Mutating a minibinder against an Escherichia coli NADH:flavin oxidoreductase domain protein

The target was the NADH:flavin oxidoreductase/NADH oxidase N-terminal domain-containing protein from Escherichia coli.

Target sequence, possibly a single domain: MILVITGCTYVTPSGIGFTHEFAAYDDRFINSLEKLAAAAKSGGAPAILQIFHAGNKAIPELVPNYDVISASASSVKSGDFMKRVVQSREMTENEIQETIRAFGDVTKRAIKAGFDGVELHGAHGFLLQNFFSPLFNQRNDRWGGDLEGRMRFPLAVLQEVKKWQRISIPLK

Starting minibinder sequence: EMPLAVPGKDADGNTIYFLFANLSDDDDDDDDDDTVIFVLIDDGDDLKAHPATAEDLKDYSKEDLKEMRKAAEGIRFFNR

Co-folded model of the target and the binder:
């Protein structure tokens, strides 16, 4: 079976990782998502919306208040070819919960827009990797520490999306 | 790149997913030694994950795991 997977769509204003990505974080984007879903489905194949948050690879000029957020404060090379250094700030508990909810809300918008599903993976894990990797996650609260703590955020995101859809067993 | 998911089977033949989590920084090296493998279990109500044990991986060679990592796709959810 052939699927059409759209390009990356960021789930909160802080999550933009490329200059021309589609936004999905508010109901006002549903009409644009409807057009994207219709175009993706025009050949008869199911349409999948790829959703993400860029984390410490977000573009400072494009996020609110130049405020790049991640699991922990860090200085990392940007995702662009210039390899400049980008500073990120540790997310608060409220921001973590808000971001988990945003993944669910975007999933609901994708369904309403006519997508057949979502995908939580791109070429790079971005915010999910920021929480999983001990290189980027040095938190001392429940969202960091040992492997269980570092995996807690990625699993919460997957669980939130699962409320509205079910995990695909690979299609032939 | 993380998470990367590939379907697999546990030692008892039950369907599971393998997540390939890359611990490396954003350097351009593709080093398998920086990859951690998790088992993701969907029991219908909840998602659970644990680090893959030797028992979980006993039927897969190191080369098999490298090929699975290369073939891994994002985690997809479909409408019911």
């Amino acid at each position: 079976m052939i699927l059409v997977i759209t390009g990356c769509t960021y789930v909160t204003p802080s999550g933009i990782g490329f200059t021309h990505e589609f936004a999905a974080y508010d109901d006002r984007f549903i009409n644009s998502l409807e057009k994207l879903a219709a175009a993706a489905k025009s050949g008869g194949a199911p349409a999948i919306l790829q959703i993400f948050h860029a984390g410490n690879k977000a573009i400072p000029e494009l996020v609110p208040n130049y405020d790049v957020i991640s699991a922990s404060a860090s200085s990392v090379k940007s995702g662009d070819f210039m390899k400049r250094v980008v500073q990120s700030r540790e997310m608060t508990e409220n921001e973590i919960q808000e971001t988990i909810r945003a993944f669910g809300d975007v999933t609901k918008r994708a369904i309403k827009a006519g997508f057949d599903g979502v995908e939580l993976h791109g070429a790079h894990g971005f915010l999910l990797q920021n929480f999983f990797s001990p290189l980027f996650n040095q938190r001392n609260d429940r969202w960091g520490g040992d492997l269980e703590g570092r995996m807690r955020f990625p699993l919460a995101v997957l669980q939130e999306v699962k409320k509205w859809q079910r995990i695909s067993i690979p299609l032939k | 790149e993380m998470p990367l998911a590939v379907p697999g089977k546990d030692a008892d033949g039950n369907t599971i997913y393998f997540l390939f989590a890359n611990l490396s920084d954003d350097d351009d090296d593709d080093d398998d030694d920086d990859t951690v493998i998790f088992v993701l279990i969907d029991d219908g109500d909840d998602l659970k994950a644990h680090p893959a044990t030797a028992e979980d991986l006993k039927d897969y060679s190191k080369e098999d795991l490298k090929e699975m990592r290369k073939a891994a796709e994002g985690i997809r959810f479909f409408n019911r």

Every structure here was computed, and every binding outcome is a prediction drawn from a modeled interface rather than a measurement.

The P3K form of the binder was predicted to grip the target far more tightly than the starting design, and it became the baseline. Neither proline nor lysine at this first-strand position kept steady contact with the target. Elsewhere, binder V36 gained packing against target F132 and L147, and binder P51 against target E148, while binder L23 lost a backbone hydrogen bond to target S133. Proline lacks the amide hydrogen used in strand pairing, so replacing it may have helped indirectly by settling the binder's sheet.

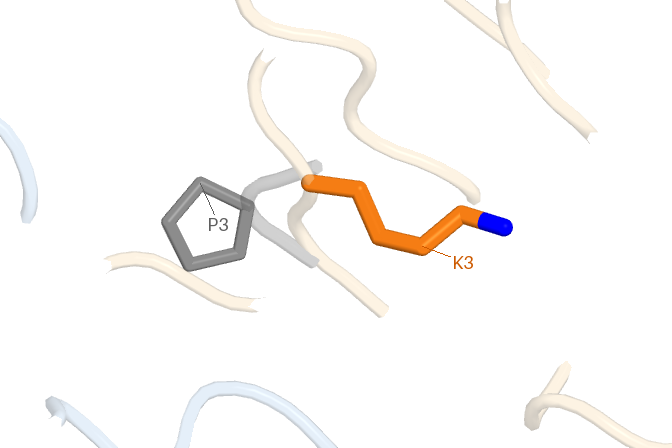
P3K is shown with the old binder laid onto the new pose, the old side chain gray and the new one orange; target residues, blue in close-ups, are too distant to appear. These views use one predicted model apiece and draw its polar contacts as dashes; the text goes by what most predictions agree on, which may be fewer bonds.

The A5D variant's predicted binding fell far below that of the baseline, and the mutation was dropped. Binder A5, also in the first strand, had grazed target P170, whereas aspartate found no lasting partner. Other contacts shifted both ways: binder D27 gained a hydrogen bond to target H124, for example, but binder N79 lost one to target F115, and binder V36 and P51 left target F132 and E148. Aspartate is a poor strand former and may have disturbed the sheet.

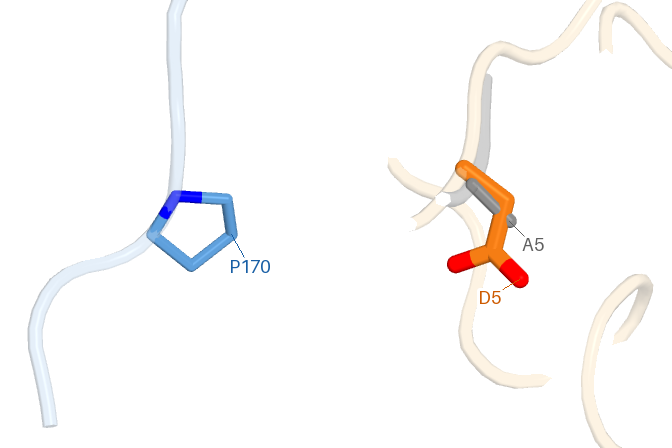
Binder mutation A5D is shown beside target P170.

For Y17F, the computed call was no real difference, so the baseline stood. Both rings at this second-strand position rested against target I167, suggesting that the tyrosine hydroxyl added little.

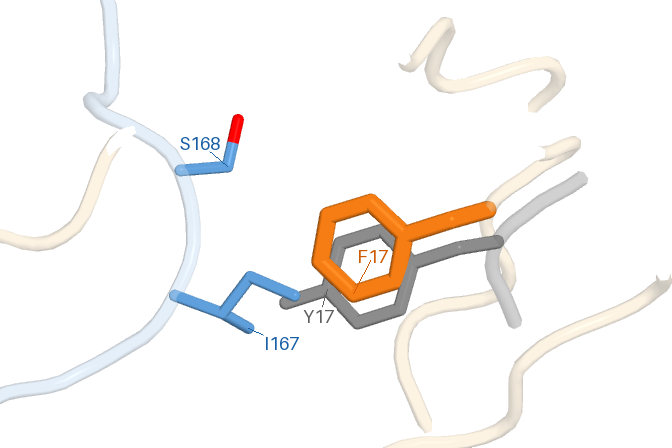
Binder mutation Y17F is shown with target I167 and S168.

When the binder took on D26Y/F78Y, its engagement with the target was predicted to be preserved, and neither mutation was kept. Binder loop residue D26 had only brushed target H124, and its replacement made no stable contact. In the binder's fifth strand, Y78 reproduced the phenylalanine's packing against target L3, I48 and S168 and its backbone pairing with target R166. Either aromatic ring appeared to fit there.

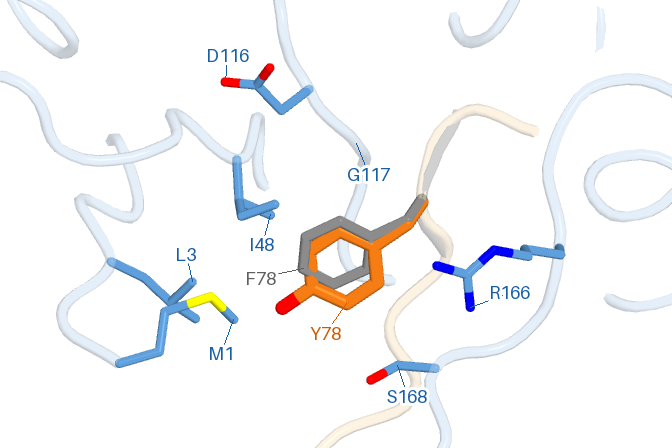
Binder mutation F78Y is shown among target residues including L3, I48, R166 and S168.

The M2Q/L23I form was predicted to hold the target far less tightly than the baseline and was discarded. Binder M2, in the first strand, had nestled against hydrophobic target residues L128, F132 and P154. Binder loop residue L23 had touched target F132 and made a backbone hydrogen bond to target Q129. The variant could not be placed reliably on the target, so its contacts were unknown. Polar glutamine may have suited the greasy patch poorly, or isoleucine may have strained the loop, but the two effects could not be separated.

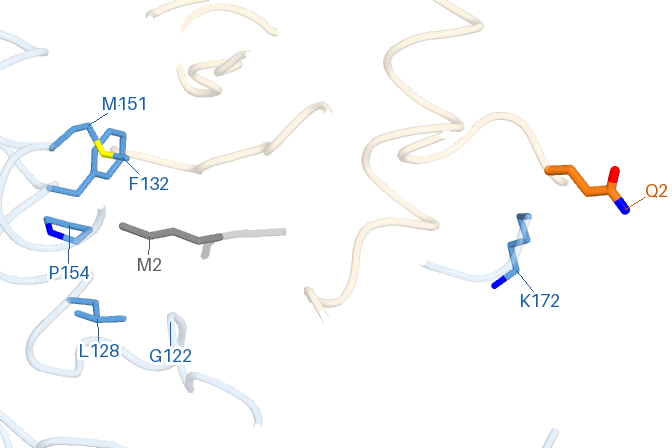
Binder mutation M2Q is shown on the earlier design's pose, near target residues including L128, F132 and P154.

The F77Y variant's modeled binding underperformed the baseline by a wide margin, so phenylalanine stayed. Binder F77, in the fifth strand, sat in a largely hydrophobic pocket that included target V118, L120, L158, V161 and I167. Tyrosine kept these contacts and added a hydrogen bond to the backbone of target L158, but binder L47 lost its packing against that residue. The hydroxyl may have crowded the pocket, or cost more to bury than its new bond repaid.

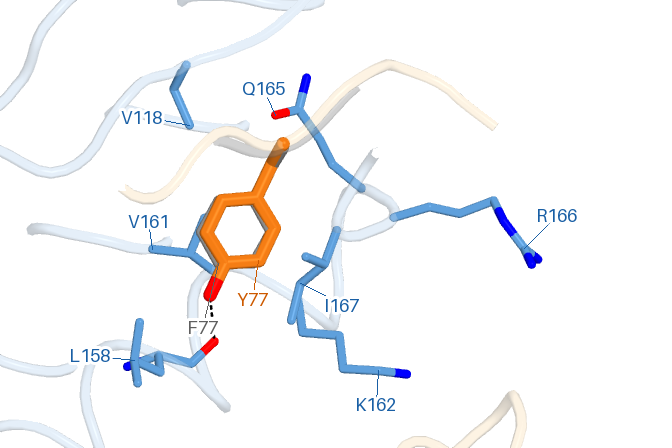
Binder mutation F77Y is shown among target residues including V118, L158, V161 and I167.

For F38W, the predicted call was worse, and the baseline was retained. Binder F38, in the third strand, lay against target L147, M151 and L155. Tryptophan kept those partners and also reached target E148, while binder L47 lost contact with target L158. The larger ring may have gained its reach at the expense of neighboring packing.

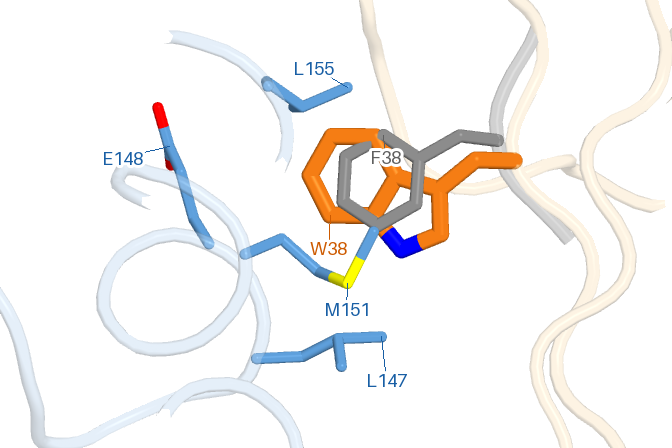
Binder mutation F38W is shown with target L147, E148, M151 and L155.

With Y17F/G74S, the binder's engagement was expected to be enhanced, and both mutations entered the baseline. Binder F17 still leaned on target I167, while binder loop residue S74 packed against target E119, which glycine had scarcely reached. Binder D25 and E73 also gained packing against target F136 and P170, respectively. Since Y17F alone had changed little, G74S was the likelier contributor, perhaps by steadying the loop, although it was never tested by itself.

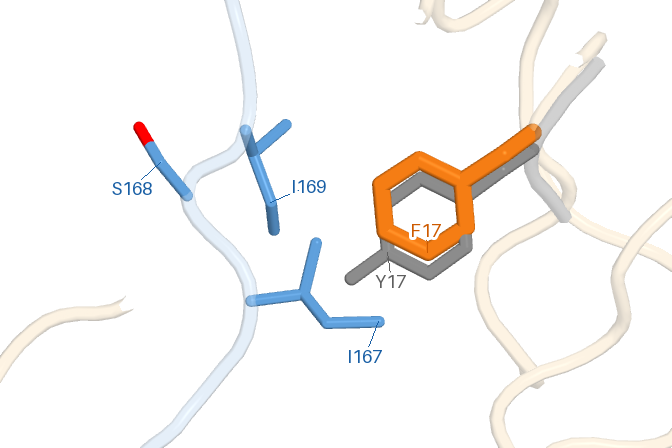
Binder mutation Y17F is shown with target I167, S168 and I169.

The R76Q form was predicted to grip less tightly than this new baseline and was set aside. Binder R76, in the fifth strand, had formed a salt bridge with target E119 and lain against target L3. Glutamine still touched target E119 and kept the backbone pairing with target S168, but lost both the salt bridge and the leucine contact. Arginine's charge and length probably both suited this site.

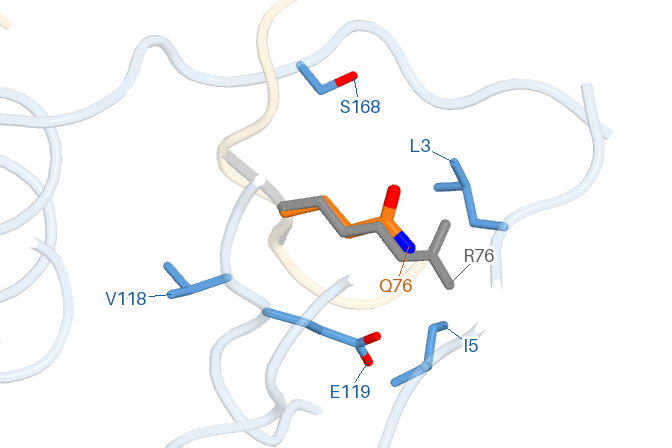
Binder mutation R76Q is shown near target residues including L3, E119 and S168.

The A21V variant's predicted binding outperformed the baseline, and the mutation was carried forward. In the binder's second strand, alanine had contacted only target F132, whereas valine also reached target M151. Binder D25 gained a hydrogen bond to target Q129 as binder L23 lost one to target S133. Valine favors strands, and its extra methyl groups plausibly filled spare room on this hydrophobic surface.

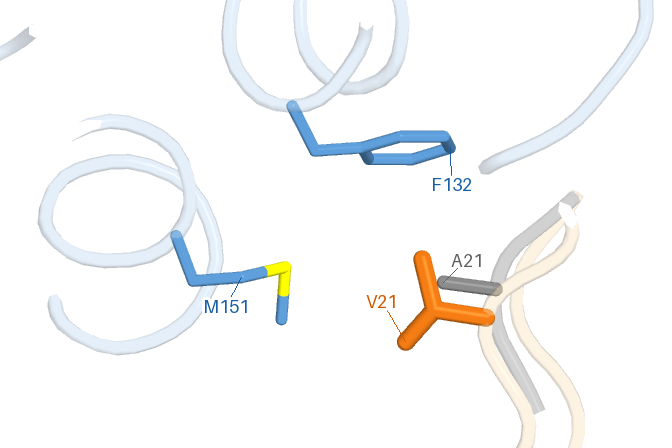
Binder mutation A21V is shown with target F132 and M151.

For V6P, the computed call was about the same as the baseline, and valine was retained. Binder loop residue V6 had rested against target I169 and P170, but proline held no steady contact, and binder E1 also came away from target A123. The contacts did not explain why these losses cost so little.

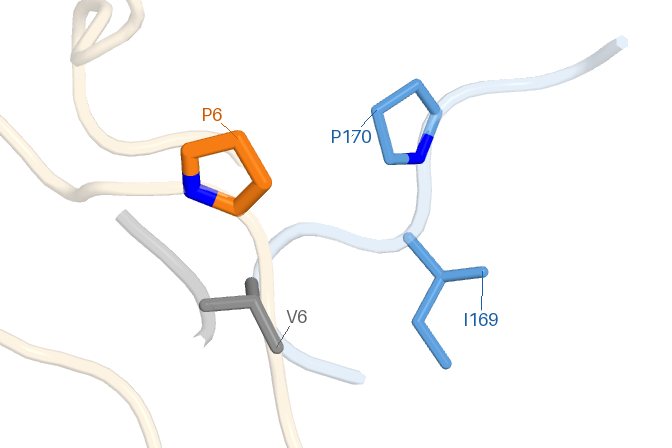
Binder mutation V6P is shown with target I169 and P170.

When the binder took on E73R, its engagement was predicted to be impaired, so glutamate remained. Binder loop residue E73 had skimmed target L171 and K172, and arginine skimmed only the latter. Such faint contacts explained little, though placing a positive charge near the target's lysine may have introduced repulsion.

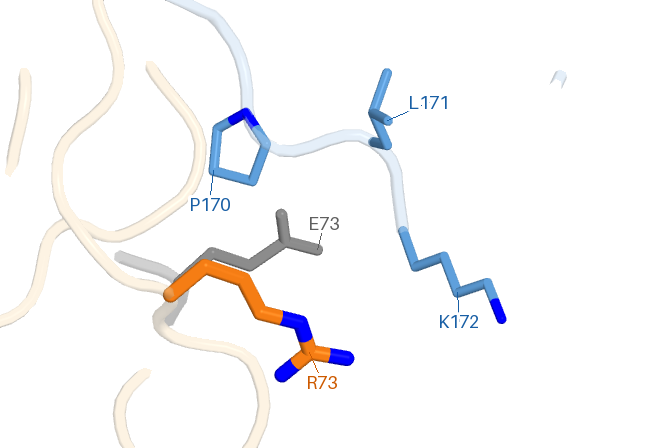
Binder mutation E73R is shown with target P170, L171 and K172.

The S24T form was predicted to grip about as tightly as the baseline and was not adopted. Binder loop residue S24 had made only glancing contact with target Q129. Threonine formed a backbone hydrogen bond to it, but binder D25 lost packing against target L135, and the two changes may have canceled out.

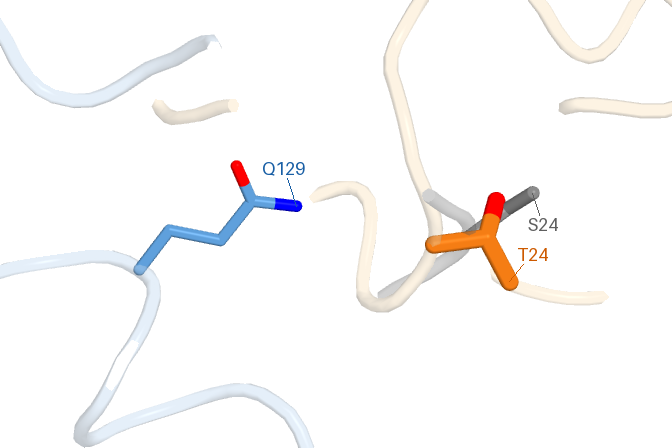
Binder mutation S24T is shown beside target Q129.

Tried again on the baseline that now included Y17F/A21V/G74S, the F38W variant paralleled that baseline in predicted binding and was not kept. Tryptophan again added target E148 to the phenylalanine's partners. This time binder L47 lost no packing, although binder D25 gave up its hydrogen bond to target Q129. The cost of the larger ring seemed to depend on the surrounding design, and in neither setting did it help.

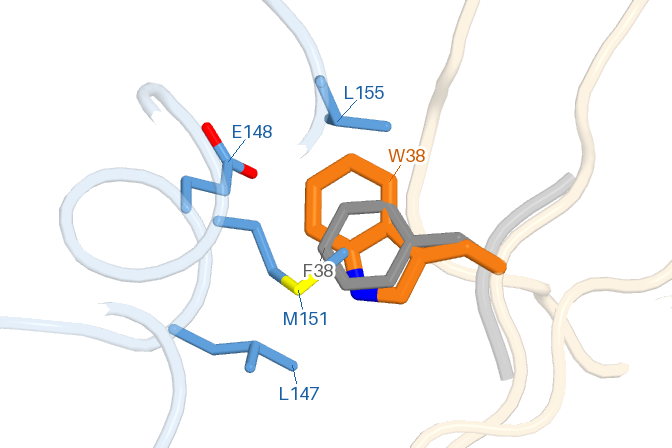
Binder mutation F38W is shown against target L147, E148, M151 and L155.

For I75V, the predicted call was no appreciable change, leaving the baseline in place. Valine in this binder loop kept the backbone pairing with target L120 but lost isoleucine's packing against target L120 and L158. Binder M2 and D25 also lost contacts with target L128 and Q129, respectively. The backbone may have mattered more here than the side chain's full length.

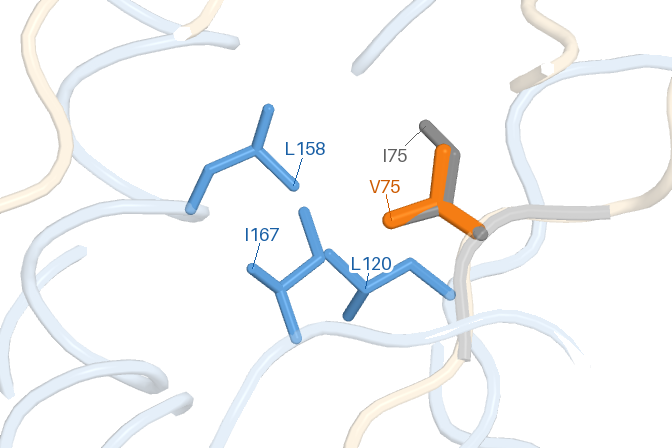
Binder mutation I75V is shown with target L120, L158 and I167.

The best design overall carried P3K/Y17F/A21V/G74S. Its interface was modeled with confidence, and its predicted binding was far better than that of the starting design.

Final sequence: EMKLAVPGKDADGNTIFFLFVNLSDDDDDDDDDDTVIFVLIDDGDDLKAHPATAEDLKDYSKEDLKEMRKAAESIRFFNR

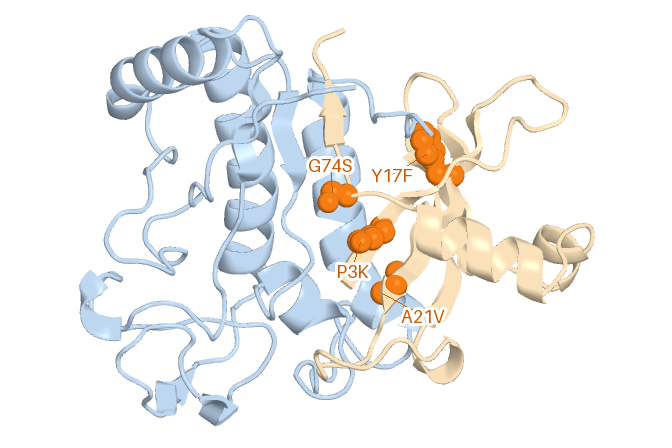
The final complex is shown with the target pale blue, the binder pale orange and the side chains that differ from the start as orange spheres.

For this target, the predictions favored a binder whose residues 75 to 79 paired with the target's backbone. Within that segment they favored arginine at 76 opposite target E119, phenylalanine at 77 in the hydrophobic pocket, and an aromatic ring at 78 against target L3 and I48. Further nonpolar packing came from binder M2, V21, L23 and F38 across the target surface around F132, L147 and M151, and from binder F17 and L47 against target I167. The models preferred valine to alanine at binder position 21, probably serine to glycine at 74, and, by a large margin, lysine to proline at 3, even without steady target contact.

The predictions argued against a hydroxyl on binder ring 77, neutral glutamine at 76, arginine at 73, aspartate at 5 and the M2Q/L23I pair. Tryptophan at binder position 38 was neutral at best, while the substitutions tried at 6, 17, 24, 26, 75 and 78 were tolerated without an evident benefit of their own.